# Substitutions in a minibinder against Sulfurovum CbiX

The target, cobalamin biosynthesis protein CbiX from Sulfurovum (possibly a single domain of it): MQHKALIIIAHGSRNEKSNTEVRELVQQVKALLGSDFSLVTSAFLEFAYPSLEASILACIQAGKKEIVILPYFLASGNHVTRDIPEIIEKMQKEHTEVTLELKKHLGSASGMASLLKSMV

The starting design, a 65-residue minibinder: QLEYADLPDYEGLSADEAGRRLFAKYPGKKVVMVDDKTDIVQEQRIRSPEAGKELFEALMAYRAQ

The predicted pose of the binder on its target:
């Protein structure tokens, strides 16, 4: 039985249409992922729910042993380099039975330049 | 402190009743719920029965999509 979860973490916005776009993208990602991930959800740092901490807790409570966190950020500002890592470190210390794996942010993806080329 | 609530404990109830029960169990607490069917996770501070209703409805709204 696969026990792996994916959390896509975004900044969040007071403009709820922005948050809805993120949630819809994550549902599309869920549909593309195979049996390797049994839970795929979104989280937000500010202005929207759930928070990253709450999403991690929800995954743990749902029995997931490996939780992958993917920052939905184009650039590596303080959220990517400090705030997200600090939350994950805190939660990892509190939940030693699971593995929290932080991936590099979206903007660092090797295919990003090709994607931008394809859009012009 | 975050509390986790199991969605199955509230399924089958009206949203008003789910809200009242969430408030009764978690008054003033931050509560997170997850729906296995949609993978949607929602979080709310349960300051009133209405806040509990909002949490339940926010989660259930995605099931129709």
């Amino acid at each position: 039985m696969q026990h792996k979860a994916l959390i896509i973490i975004a900044h969040g916005s007071r403009n709820e249409k922005s948050n809805t776009e993120v949630r819809e993208l994550v549902q599309q990602v869920k549909a593309l992922l195979g049996s390797d991930f049994s839970l795929v959800t979104s989280a937000f740092l500010e202005f929207a729910y759930p928070s990253l901490e709450a999403s991690i807790l929800a995954c743990i409570q749902a029995g997931k042993k490996e939780i992958v966190i993917l920052p939905y950020f184009l650039a590596s500002g303080n959220h990517v380099t400090r705030d997200i890592p600090e939350i994950i470190e805190k939660m990892q210390k509190e939940h030693t039975e699971v593995t929290l794996e932080l991936k590099k942010h979206l903007g660092s993806a090797s295919g990003m330049a090709s994607l931008l080329k394809s859009m012009v | 402190q975050l509390e986790y609530a199991d969605l199955p404990d509230y399924e089958g109830l009206s949203a008003d009743e789910a809200g009242r029960r969430l408030f009764a169990k978690y008054p003033g607490k931050k509560v997170v719920m997850v729906d296995d069917k949609t993978d949607i996770v929602q979080e709310q501070r349960i300051r009133s029965p209405e806040a509990g209703k909002e949490l339940f409805e926010a989660l259930m709204a995605y099931r129709a999509q």

The site ran from a target helix bearing A54, L57, A58 and Q61, across the Y49 to S51 loop and the L39 to T41 strand, to another helix bearing R23, Q27 and K30. The binder covered it mainly with three strands. Every structure and binding effect described here was predicted by computation, and none should be taken as an experimental result. Each candidate was made from, and compared with, the current lead, initially the starting design.

## The binder's strands against the site

The first candidate combined L to A at position 2 with D to V at position 39. Binder L2, on the first strand, had rested against target A54 and L57. Binder D39, on the third, had lain against target L39, formed a salt bridge with target K30, and hydrogen-bonded to the target's V40 backbone and, through its own backbone, to T41. The result was a large predicted loss, with no reliable placement of the binder. Either lost nonpolar contact or lost polar bonds could have been responsible, since the substitutions came together.

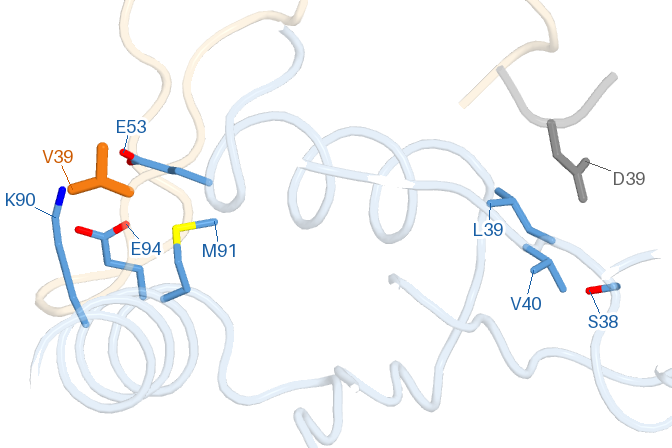
D to V at position 39, overlaid on the earlier pose near target S38, L39 and V40, with the old side chain gray, the new one orange and target residues blue. Throughout, dashed lines are the polar contacts of just the one model drawn; the text goes by what most predictions agree on, which may be fewer bonds.

Next came E to F at position 43, on the third strand. The glutamate had fitted against target Y49, P50 and A54 while hydrogen-bonding to the backbone and side chain of S51. Predicted binding was greatly reduced, and no dependable complex emerged. A phenyl ring cannot replace those hydrogen bonds, which probably mattered.

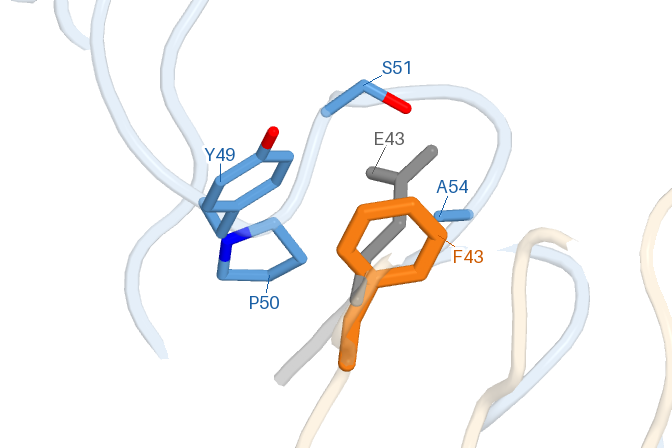
E to F at position 43, beside target Y49, P50, S51 and A54.

E to T at position 43 put a small polar residue in place of the same S51 partner. The predicted effect was strongly negative, leaving the binding geometry uncertain. Threonine can form hydrogen bonds, but it is uncharged and may have been too short to reach the target loop.

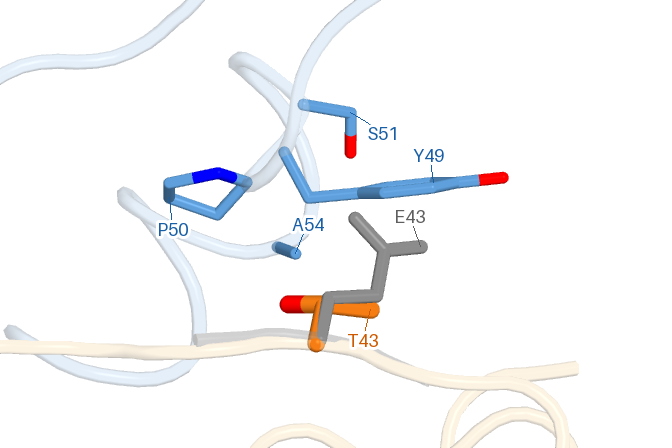
E to T at position 43, overlaid on the earlier pose by target Y49 to S51 and A54.

On the second strand, V to W at position 32 replaced a valine that touched target A54. Predicted affinity was much lower, and the binder could not be positioned with confidence. The indole was probably too large for a spot so close to the helix.

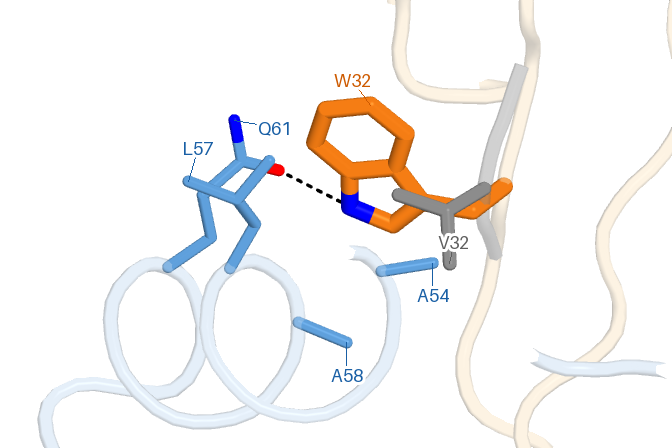
V to W at position 32, facing target A54, L57, A58 and Q61.

I to M at position 40 altered a third-strand residue that only grazed target Q27 and T41. This was predicted to destabilize the complex severely, and no clear arrangement resulted. Such light contacts did not explain the loss, although the beta-branched isoleucine may have supported the strand itself.

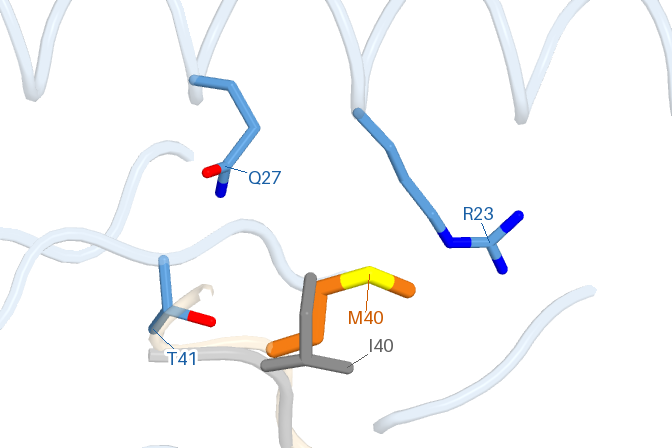
I to M at position 40, near target R23, Q27 and T41.

D to G at position 39 removed the side chain that had paired with target K30 and bonded to the V40 backbone. Predicted binding was improved, and this candidate became the current lead. Glycine only brushed target K30 and L39 to T41. Elsewhere, binder D36 gained a salt bridge with target K64, while binder T38 lost its backbone hydrogen bond to target Q27 and binder Y62 left target R23. The binder may have settled differently, though the contacts gave no clear reason for a net gain.

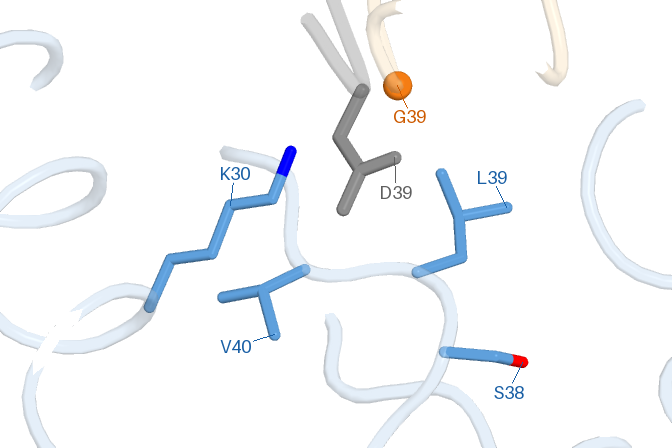
D to G at position 39, with target K30, S38, L39 and V40.

## The target's S51 loop and adjoining helix

With G39 carried forward, E to W at position 43 exchanged the glutamate held against target Y49 to S51 for an indole. A large predicted loss followed, without a trustworthy model of the complex. As with phenylalanine and threonine, the missing carboxylate was the likely cause.

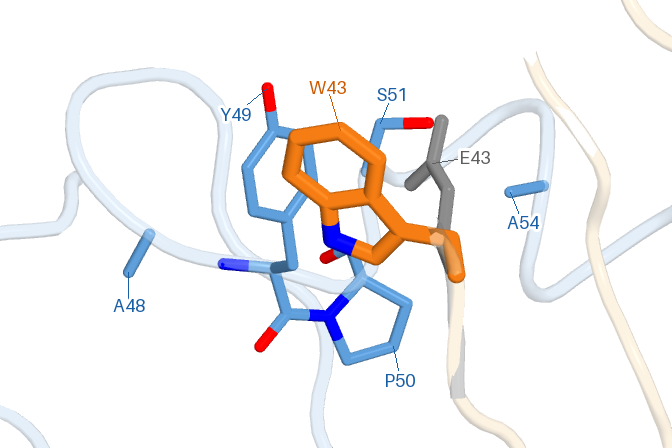
E to W at position 43, overlaid on the earlier pose beside target A48 to S51 and A54.

V to I at position 34 slightly enlarged a second-strand residue that rested on target A58. Predicted affinity was lower. Isoleucine kept that contact and also reached target L39 and A62, so broader contact did not ensure a better fit. Its shape may have been awkward there.

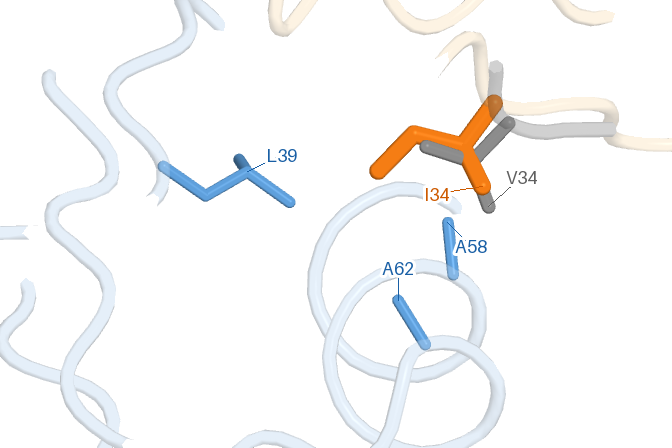
V to I at position 34, among target L39, A58 and A62.

On the first strand, Y to L at position 4 replaced a ring lying against target A58 and Q61. Predicted binding fell sharply, and the binder's orientation was unresolved. A broad, flat tyrosine probably covered this stretch of helix in a way leucine could not.

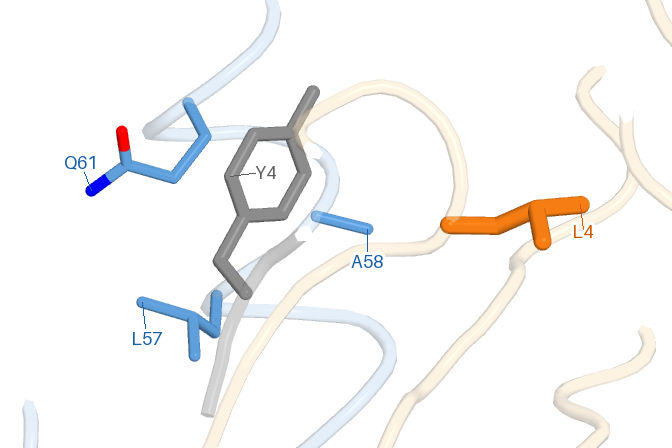
Y to L at position 4, overlaid on the earlier pose against target L57, A58 and Q61.

## The binder's second and third strands

G to S at position 39 added a small side chain where glycine had skimmed target K30 and the nearby strand. The predicted effect was large and negative, with no convincing docked structure. Serine perhaps gave up glycine's backbone freedom without supplying aspartate's charge.

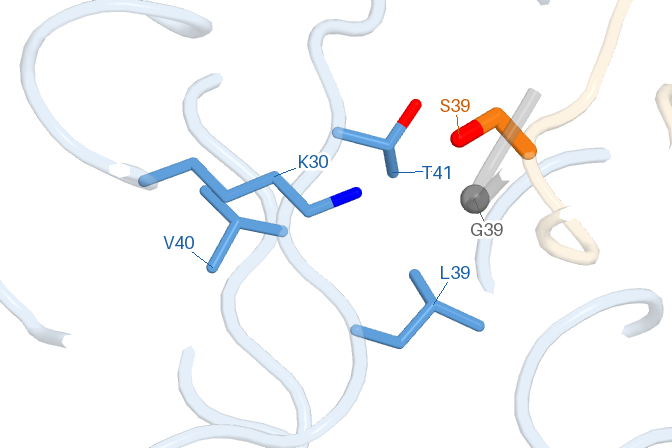
G to S at position 39, near target K30, L39, V40 and T41.

K to R at position 30 changed a second-strand lysine that had no lasting contact with the target. The substitution was predicted to stabilize the complex and was kept in the current lead. Arginine hydrogen-bonded to target S51, probably helped by the reach of its guanidinium group.

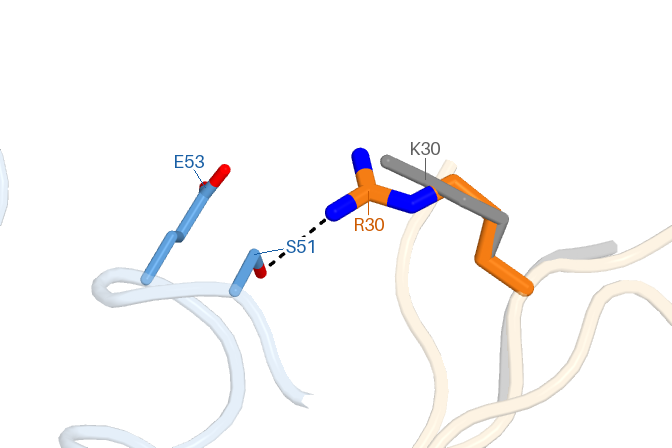
K to R at binder position 30, with target S51 and E53.

V to T at position 41 swapped a methyl for a hydroxyl on the third strand, where valine had nestled among target T41, P50 and A58. Predicted affinity was far lower. The threonine hydrogen-bonded to target T41 and still met P50, but lost A58. Binder V32 picked up target A58, and binder T38 lost a backbone hydrogen bond to target K30. The new bond probably did not repay the cost of burying a hydroxyl in largely nonpolar surroundings.

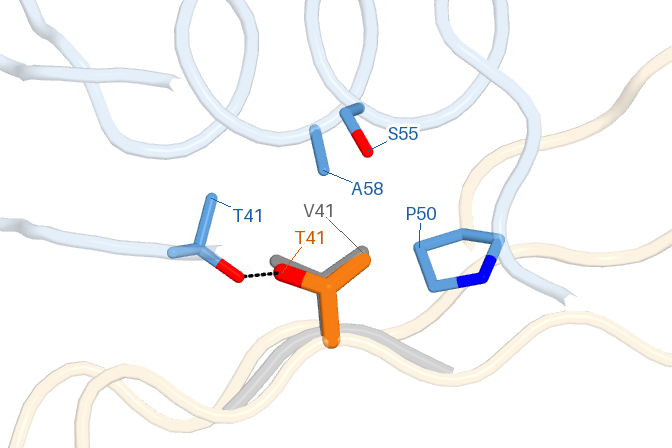
V to T at binder position 41, among target T41, P50, S55 and A58.

Another candidate paired V to L at position 34 with G to D at position 39. The valine had touched target A58, and the glycine backbone had by then been bonded to target T41. Together they gave a predicted gain, and both entered the current lead. Leucine met target L39, while aspartate recovered its original contacts, including the salt bridge with target K30. The links from binder D36 to target K64 and from binder T38 to target K30 disappeared. Leucine and aspartate may have suited each other around target L39, but neither could be credited alone.

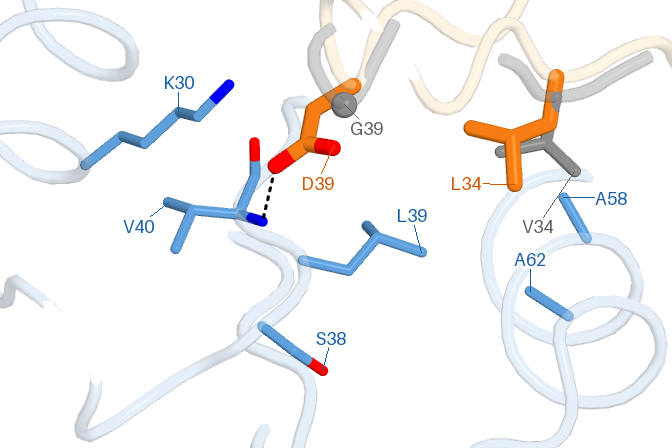
V to L at position 34 and G to D at position 39, with target K30, L39, V40 and A58.

## The binder's connecting loop and third strand

D to E at position 36 lengthened a loop residue that no longer had a steady target partner. The predicted effect was positive, making this the current lead. Glutamate made only glancing contact with target A62, too little to explain the gain.

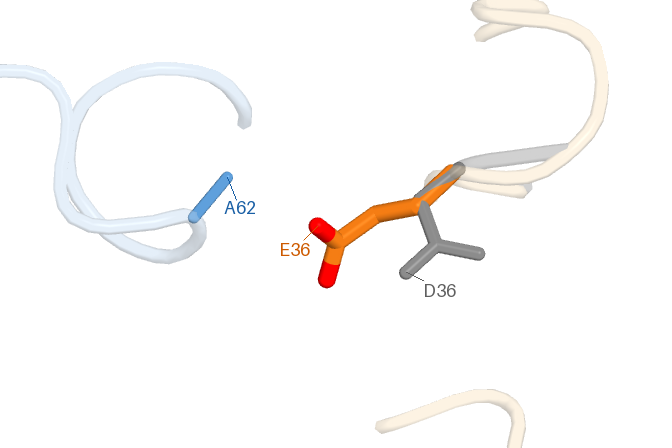
D to E at position 36, near target A62.

E to A at position 43 trimmed the side chain that still engaged target Y49, P50, S51 and A54. Predicted binding was much reduced, and no well-defined complex was found. With small and large replacements faring alike, loss of the glutamate's interactions was a likelier explanation than crowding.

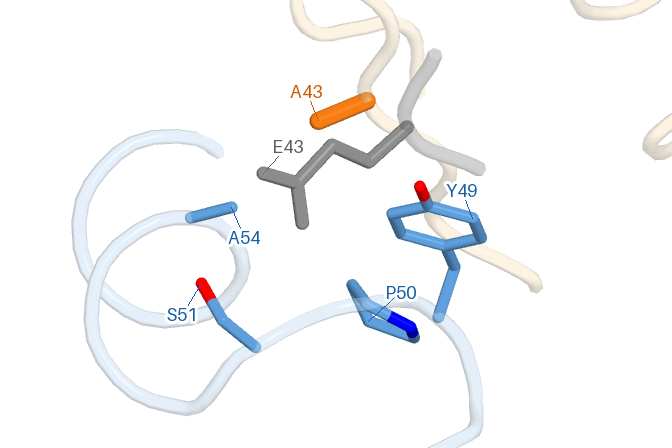
E to A at position 43, beside target Y49, P50, S51 and A54.

D to W at position 39 replaced the aspartate linking target K30 and the V40 backbone. The predicted loss was large. Tryptophan hydrogen-bonded to the target's S38 backbone and lay against its L39 and K64, while binder Y4 gained target L57. These contacts apparently could not make up for the salt bridge and the bonds to target V40 and T41.

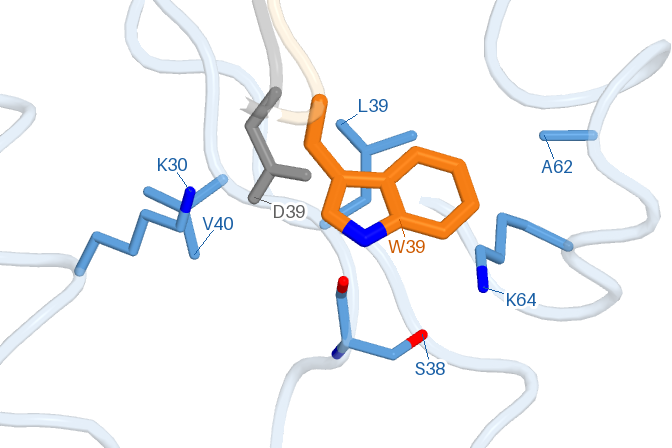
D to W at position 39, with target K30, S38, L39 and K64.

D to Q at position 39 offered those same aspartate partners, target K30 and V40, a longer, neutral amide. Predicted affinity was lower, though less severely than with tryptophan. Glutamine still touched target K30 and L39, kept the bonds to V40 and T41, and bonded to the S38 backbone as well. It lacked the salt bridge, suggesting that charge mattered when a side chain occupied this spot.

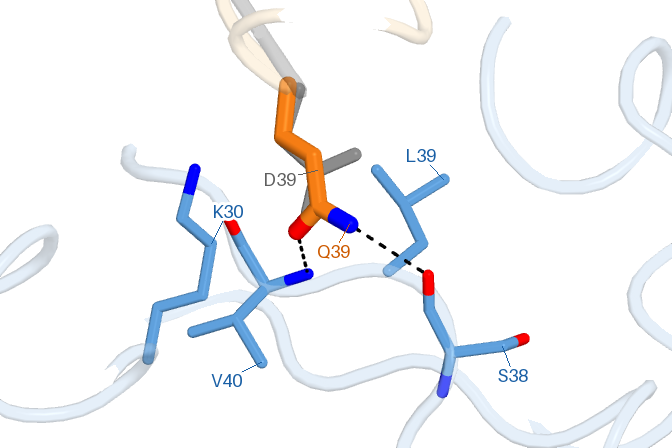
D to Q at position 39, near target K30, S38, L39 and V40.

## The whole interface

The best design carried K to R at position 30, V to L at position 34 and D to E at position 36, with aspartate back at position 39. Its predicted binding was greatly improved over the start, and in its confidently modelled interface binder R30 formed a salt bridge with target E53.

Its sequence: QLEYADLPDYEGLSADEAGRRLFAKYPGKRVVMLDEKTDIVQEQRIRSPEAGKELFEALMAYRAQ

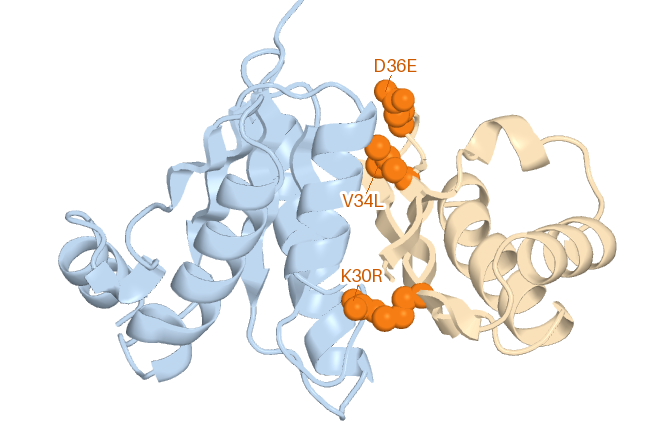
The final complex, with the target pale blue, the binder pale orange and side chains that differ from the start as orange spheres.

Against this target, the predictions favored a closely fitted nonpolar face: binder L2 and V32 on target A54, an aromatic Y4 over target A58 and Q61, and V41 between target P50 and A58. Charged binder residues flanked it, with glutamate at 43 bonding to the target's S51 loop, arginine at 30 near target E53, and aspartate at 39, accompanied by leucine at 34, engaging target K30 and the exposed strand backbone. Glycine at 39 was preferred in an earlier design with valine at 34, and glutamate at 36 was favored for unclear reasons.

The predictions argued against replacing binder E43, and against tryptophan at 32, a hydroxyl at 41, leucine at 4, isoleucine at 34, methionine at 40, and serine, glutamine or tryptophan at 39.